Mutating a helical minibinder against a WD40/YVTN/BNR-like repeat protein

A tyrosine near the end of the target chain offers a binder both an aromatic ring to lean on and a hydroxyl for hydrogen bonding. It belongs to a WD40/YVTN/BNR-like repeat-containing protein from Streptosporangiaceae, at a site made largely of strands, where small and hydrophobic residues lie among several charged ones.

Target sequence: MEVVLRPAHVQGEGIVEYATTPDGLQVSHDGGVNFTALTGSPLMSYVDAFGADELVGAGADGQVHISKDSGKTWQVSGRLPGQAAAFTAVDSQRLLAAMEDGTVMESTDAGHRFAIVYRPASS

Starting binder, 68 residues: MESFEEYFEKEFGPEFLEIIKNDPKKQKIYNLFLKMISKVFPEIFKNEGYKYSDELKDIAEAAYKLLQ

Predicted starting complex, target first:
Amino acid sequence: MEVVLRPAHVQGEGIVEYATTPDGLQVSHDGGVNFTALTGSPLMSYVDAFGADELVGAGADGQVHISKDSGKTWQVSGRLPGQAAAFTAVDSQRLLAAMEDGTVMESTDAGHRFAIVYRPASS
Amino acid sequence: MESFEEYFEKEFGPEFLEIIKNDPKKQKIYNLFLKMISKVFPEIFKNEGYKYSDELKDIAEAAYKLLQ
Repeated sequence: MEVVLRPAHVQGEGIVEYATTPDGLQVSHDGGVNFTALTGSPLMSYVDAFGADELVGAGADGQVHISKDSGKTWQVSGRLPGQAAAFTAVDSQRLLAAMEDGTVMESTDAGHRFAIVYRPASS
Repeated sequence: MESFEEYFEKEFGPEFLEIIKNDPKKQKIYNLFLKMISKVFPEIFKNEGYKYSDELKDIAEAAYKLLQ
């Protein structure tokens, strides 16, 4: 099984975990024991949860995806210039991405704009 | 040749690493750089880095700035 799991704890009643898979986002309401598909979710390689119902994720195409209803609906908030080698949401507004060429970019507005904060020397 | 983690601790101090260890947001930032290095600059990650030793310094400085 080629499931990439990224559990995220959503504050509130109960423990909810999210897993990114090649076929879309999955959710568990029982601490990661059983997962069910979140139908219609974007294909993402990264997801994390903030507050009661916010999700932030990134796709391999560089799109940043936001949900404000625990993954029932999604909006694209912005786009990286390409595929990220690594991505993290520090919080729901502060996002960091390391690009495949080693460039590191930061957003402080949930992915609407990204600025370069490190650029590797050419060689 | 030293790893990124060894260089970072030497340059910025073990006390700063303890701050990062105890702050989940700073942990995310630091781990992003570790993941980037392992994927994009594997020679630095594996201490084979004479070609990339200046890059090690530059990456560590960028990480430090973001961790403030």

Every structure and binding outcome described here came from prediction, with nothing measured at the bench.

The starting binder met the target through two helices. On helix 3, I29, L32 and M36 covered a hydrophobic patch including target V90, L96 and A98, while K25 and K28 formed salt bridges with target D91 and D48, respectively. Helix 4 placed E55, I59 and A62 against the target's tyrosine, Y118. Each trial mutated the best binder so far, called the reference, and was compared with it.

In trial 1, introducing K28G, I29M and L32Y into the reference produced a large loss in predicted binding. The variant could not be placed reliably, so its contacts were unknown. Glycine removed the side chain that had paired with target D48 and may have weakened helix 3, while tyrosine brought a hydroxyl to a largely nonpolar patch.

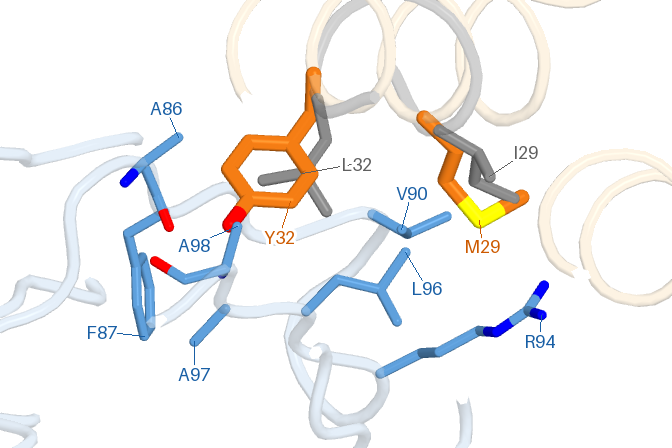
L32Y and I29M, laid onto the reference pose near target A86, V90 and L96, with old side chains gray, new ones orange and target residues blue. Each close-up shows one of several predicted models, with close polar atoms joined by dashes; the text follows the consensus of the predictions, so the two can differ.

In trial 2, the K28R, K39Y, D58N and L66E form of the binder was predicted to grip the target far less tightly. Binder R28 lost the lysine's links to target D48 and A89 and sat near target R6. Binder E66 gained a salt bridge with target R94 but lay close to target E106. Repulsion between like charges plausibly outweighed the new pairing.

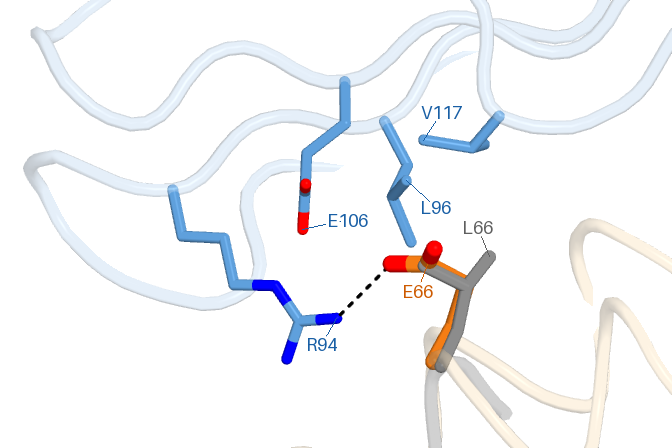
L66E beside target R94, L96, E106 and V117.

Under K25N, L32P and L66E, in trial 3, modelled binding was severely impaired. No dependable pose emerged. Proline lacks the amide hydrogen a helix needs and may have distorted helix 3, and asparagine could not preserve the salt bridge to target D91.

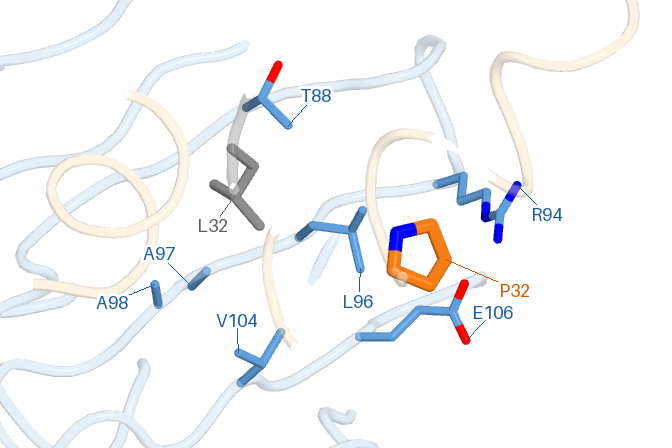
L32P, laid onto the reference pose near target T88, L96, A98 and V104.

Trial 4 altered the binder by K25T, M36W, K39V and E55Y. Its predicted grip was thereby greatly loosened. Binder W36 reached beyond target A98 to G102 and V104, but the salt bridge to target D91 disappeared, as did hydrogen bonds to target Y118 and the A85 backbone. The extra bulk apparently did not repay those polar losses.

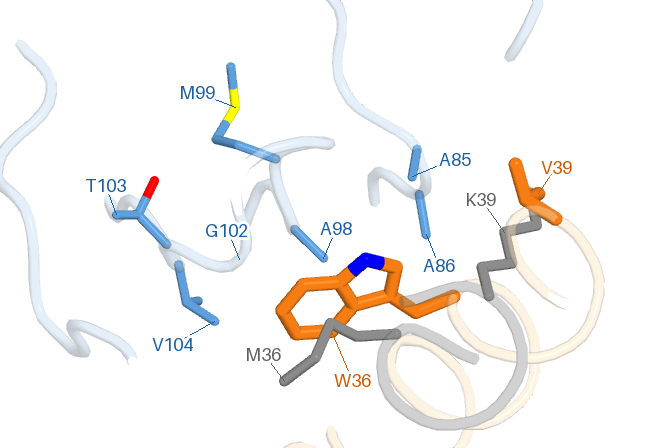
M36W and K39V beside target A85, A98, G102 and V104.

In trial 5, the computed interaction of the L32F, Y41Y-position substitution F41Y, and E55D variant gained strength over the reference. Binder F32 kept the leucine's contacts with target A86, F87, T88 and L96 and extended to A97, A98 and V104. Binder Y41 and D55 only grazed the target, and the hydrogen bond to target Y118 was lost. A flat ring spreading over small hydrophobic side chains was a plausible explanation, though no mutation was tested alone. All three were carried forward in the new reference.

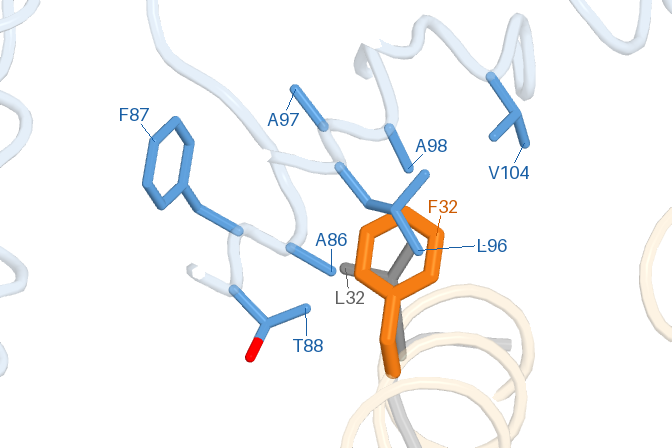
L32F among target A86, F87, T88, L96, A97, A98 and V104.

Introduced into this reference in trial 6, F32W, M36L, D55W and D58N produced a loss in predicted binding. Binder W32 touched the same residues as phenylalanine, and W55 hydrogen bonded to target Y118. However, binder F33 and K35 lost their hold on target V104 and A86, so the larger ring may have displaced its neighbours without covering more of the site.

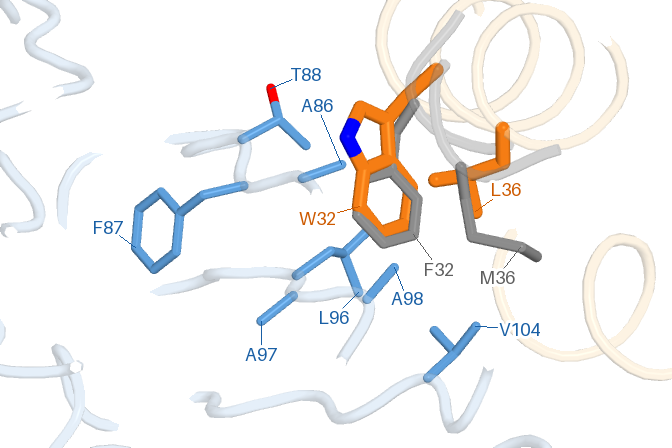
F32W and M36L beside target A86, L96, A98 and V104.

In trial 7, the K39T, V40W, Y41L and I59F form was expected to grip about as tightly as the reference. Binder W40 lay against target A85, A86, A98 and E100 and hydrogen bonded to the E100 backbone, while binder positions 33, 35, 39 and 58 gave up contacts. Gains and losses seemed to cancel, and the mutations were not kept.

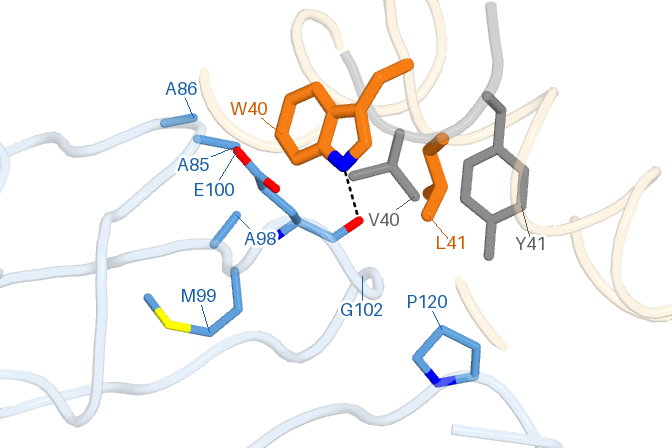
V40W and Y41L near target A85, E100, G102 and P120.

Under K25M, F32R and M36F, in trial 8, predicted binding was badly impaired. The binder's position became uncertain. Arginine put a charge where the ring had covered a hydrophobic patch, probably a costly place to shed water, and methionine removed the charge that had paired with target D91.

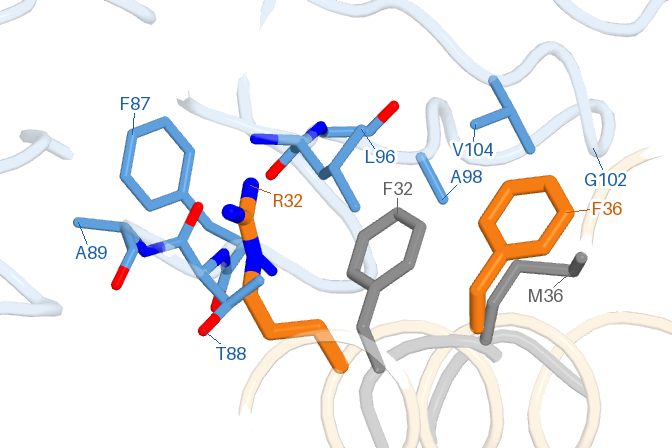
F32R and M36F, laid onto the reference pose near target F87, L96, A98 and V104.

Trial 9 altered the binder by K28G, I29V, D58S and I59V, which loosened its modelled grip. The smaller residues at binder positions 29, 58 and 59 kept their partners. Binder G28, in contrast, merely brushed target T88, having lost the salt bridge to D48, the hydrogen bond to the A89 backbone and contact with V90. The missing lysine was the likeliest cause.

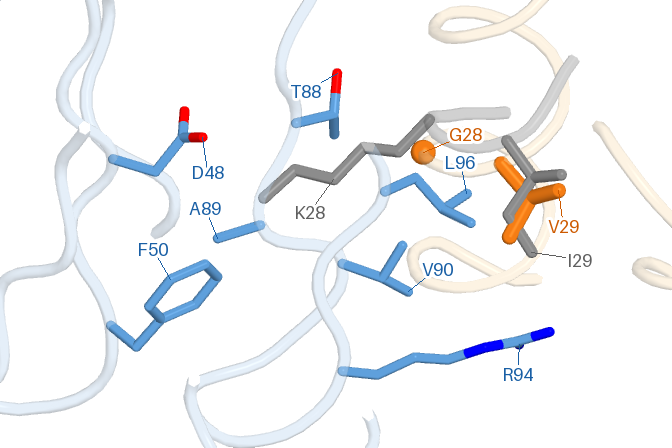
K28G and I29V near target D48, T88, A89, V90 and L96.

In trial 10, the predicted interaction of the K35E, Y41L and L66T variant roughly kept the strength of the reference. Binder T66 retained the backbone hydrogen bond to target R94 and exchanged target V117 for L96. Binder L41 settled against target G102 and Y118, perhaps offsetting the departure of binder residue 35 from target A86. The reference stayed unchanged.

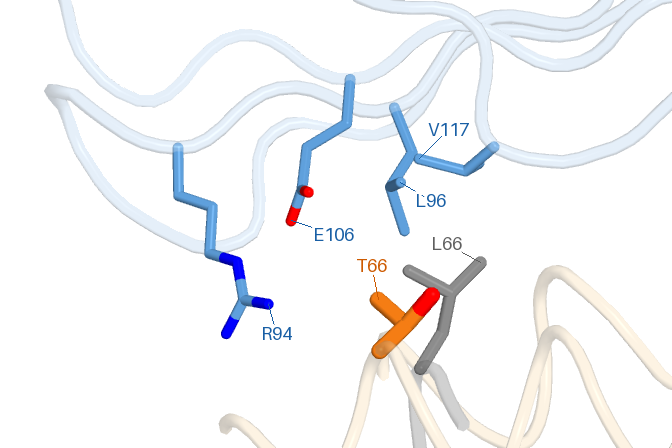
L66T beside target R94, L96, E106 and V117.

Introduced into helix 4 in trial 11, D55V, I59L, A62F and L66Y produced a loss in computed binding. Binder F62 added contact with target V117, and Y66 hydrogen bonded to target R94 and E106, though its backbone bond to R94 was gone. Binder F33 and V40 also parted from target V104 and G102. These mixed changes did not clearly explain the result.

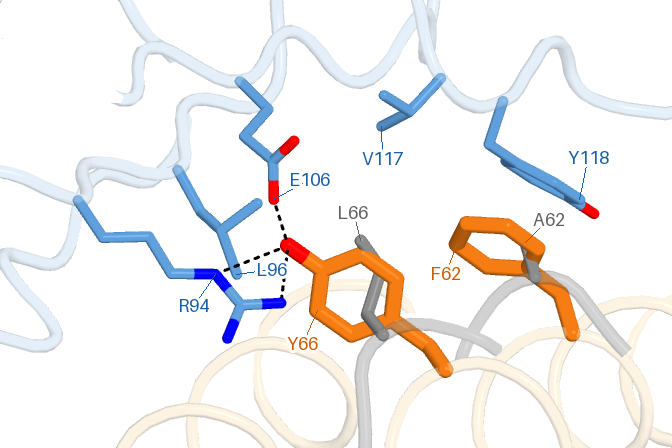
L66Y and A62F near target R94, E106, V117 and Y118.

In trial 12, the F32Q, M36K and D55E form was predicted to grip far less tightly. No trustworthy arrangement of the complex was found. Hydrophobic side chains that had covered target A98 became polar or charged, which probably undermined the centre of the interface.

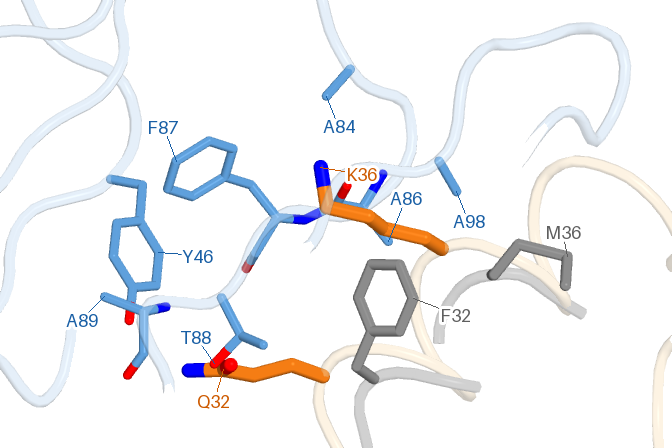
F32Q and M36K, laid onto the reference pose near target A86, F87, T88 and A98.

Under K25R, K28L, K35M and L66W, in trial 13, modelled binding was sharply impaired. Binder R25 preserved the salt bridge to target D91, and M35 still met target A86. But binder L28 lost the polar links to target D48 and A89, and W66 rested on target R94, L96 and E106 without the backbone hydrogen bond. Nonpolar contact again seemed a poor substitute for those bonds.

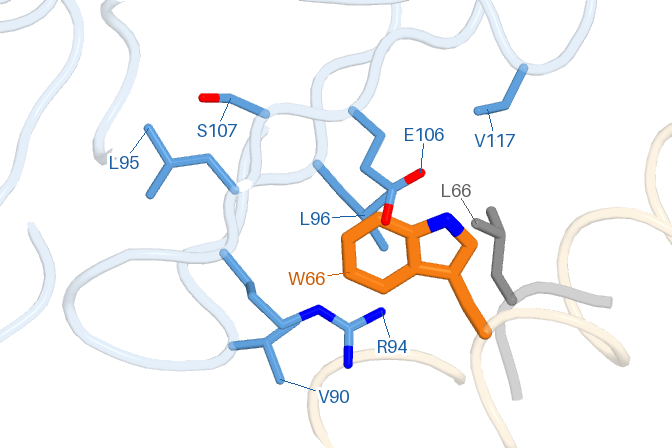
L66W near target R94, L96, E106 and V117.

Trial 14 altered the binder by Y7I, F12Y, M36L and Y64F. Its predicted grip was thereby tightened. Binder residue 36 moved from target A98 to V104, and binder Y41 now lay against target G102 and Y118, hydrogen bonding to the G102 backbone. Positions 7 and 12 in helix 1 and 64 in helix 4 made no lasting target contact before or after, so any effect was presumably through the fold. M36L had also appeared in the weaker variant of trial 6 and could not take the credit alone. All four mutations were carried forward.

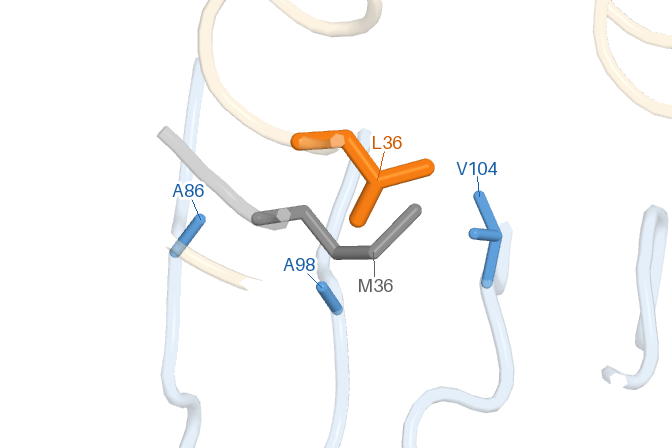
M36L beside target A86, A98 and V104.

In trial 15, the computed interaction of the F32I, F33Y, L36I and D55N variant lost much strength against the new reference. Its pose was too uncertain to read. Isoleucine branches close to the backbone, and may have lacked the reach and shape with which binder F32 and L36 had met target V104.

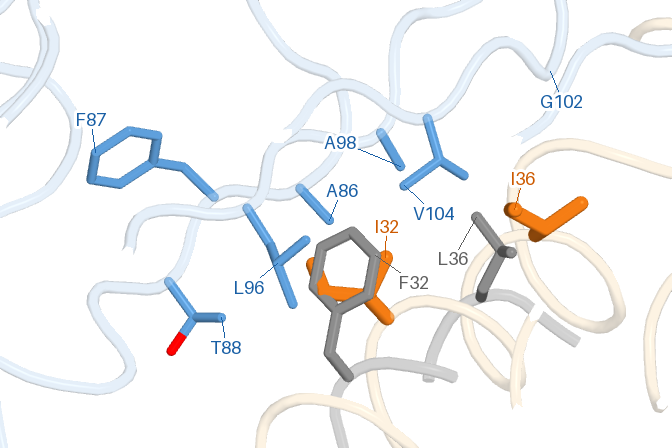
F32I and L36I near target A86, L96, A98 and V104.

Introduced into the reference in trial 16, Y41D, F45W, I59V and L66K produced a large loss in predicted binding. The binder shifted. Its D41 lost the tyrosine's contacts with target G102, Y118 and P120, and its W45 left target P120 and S122. Binder K66 no longer made the backbone bond to target R94. Losing support on both helices probably contributed.

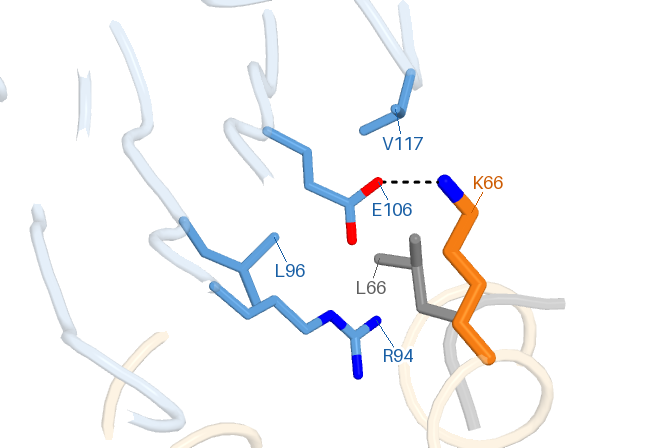
L66K beside target R94, L96, E106 and V117.

In trial 17, the I29V, F45W, D55W and L66I form was expected to grip less tightly. Binder V29 kept its contacts and I66 kept the backbone bond to target R94, but the pose moved, and binder Y41 separated from target G102. Binder W45 again failed to hold target P120 and S122, suggesting that tryptophan fitted this loop poorly.

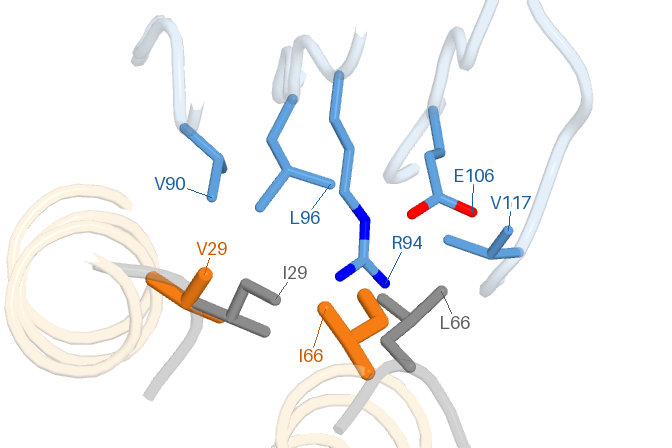
L66I and I29V near target V90, R94, L96 and V117.

The best design overall came from trial 14. It carried Y7I, F12Y, L32F, M36L, F41Y, E55D and Y64F, and was predicted to bind better than the start, with a confidently modelled interface.

Final sequence: MESFEEIFEKEYGPEFLEIIKNDPKKQKIYNFFLKLISKVYPEIFKNEGYKYSDDLKDIAEAAFKLLQ

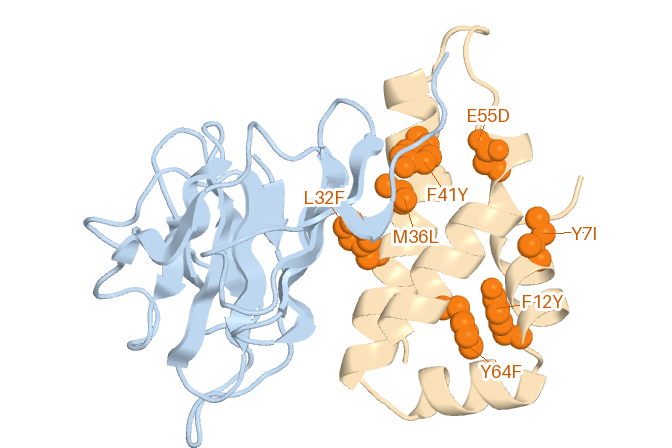
The whole final complex, with the target pale blue, the binder pale orange and side chains that differ from the start as orange spheres.

Because mutations came in groups, the preferences at single positions remained inferences. The predictions favored a hydrophobic centre on binder helix 3, with phenylalanine at 32 over target A86, L96, A97, A98 and V104, flanked by isoleucine at 29 and leucine at 36. They favored lysines at binder 25 and 28 for target D91 and D48, and every variant that replaced either fared worse. Aromatic binder residues Y41, F45 and Y50 suited the loop around target P120. On helix 4, I59 and A62 suited target Y118, while leucine or threonine at 66 kept the backbone bond to target R94. The predictions disfavored proline, isoleucine or polar residues at binder 32, charges at 36, 41 or 66, and oversized rings at 32, 45 or 66, especially where added bulk came at the cost of an existing salt bridge or hydrogen bond.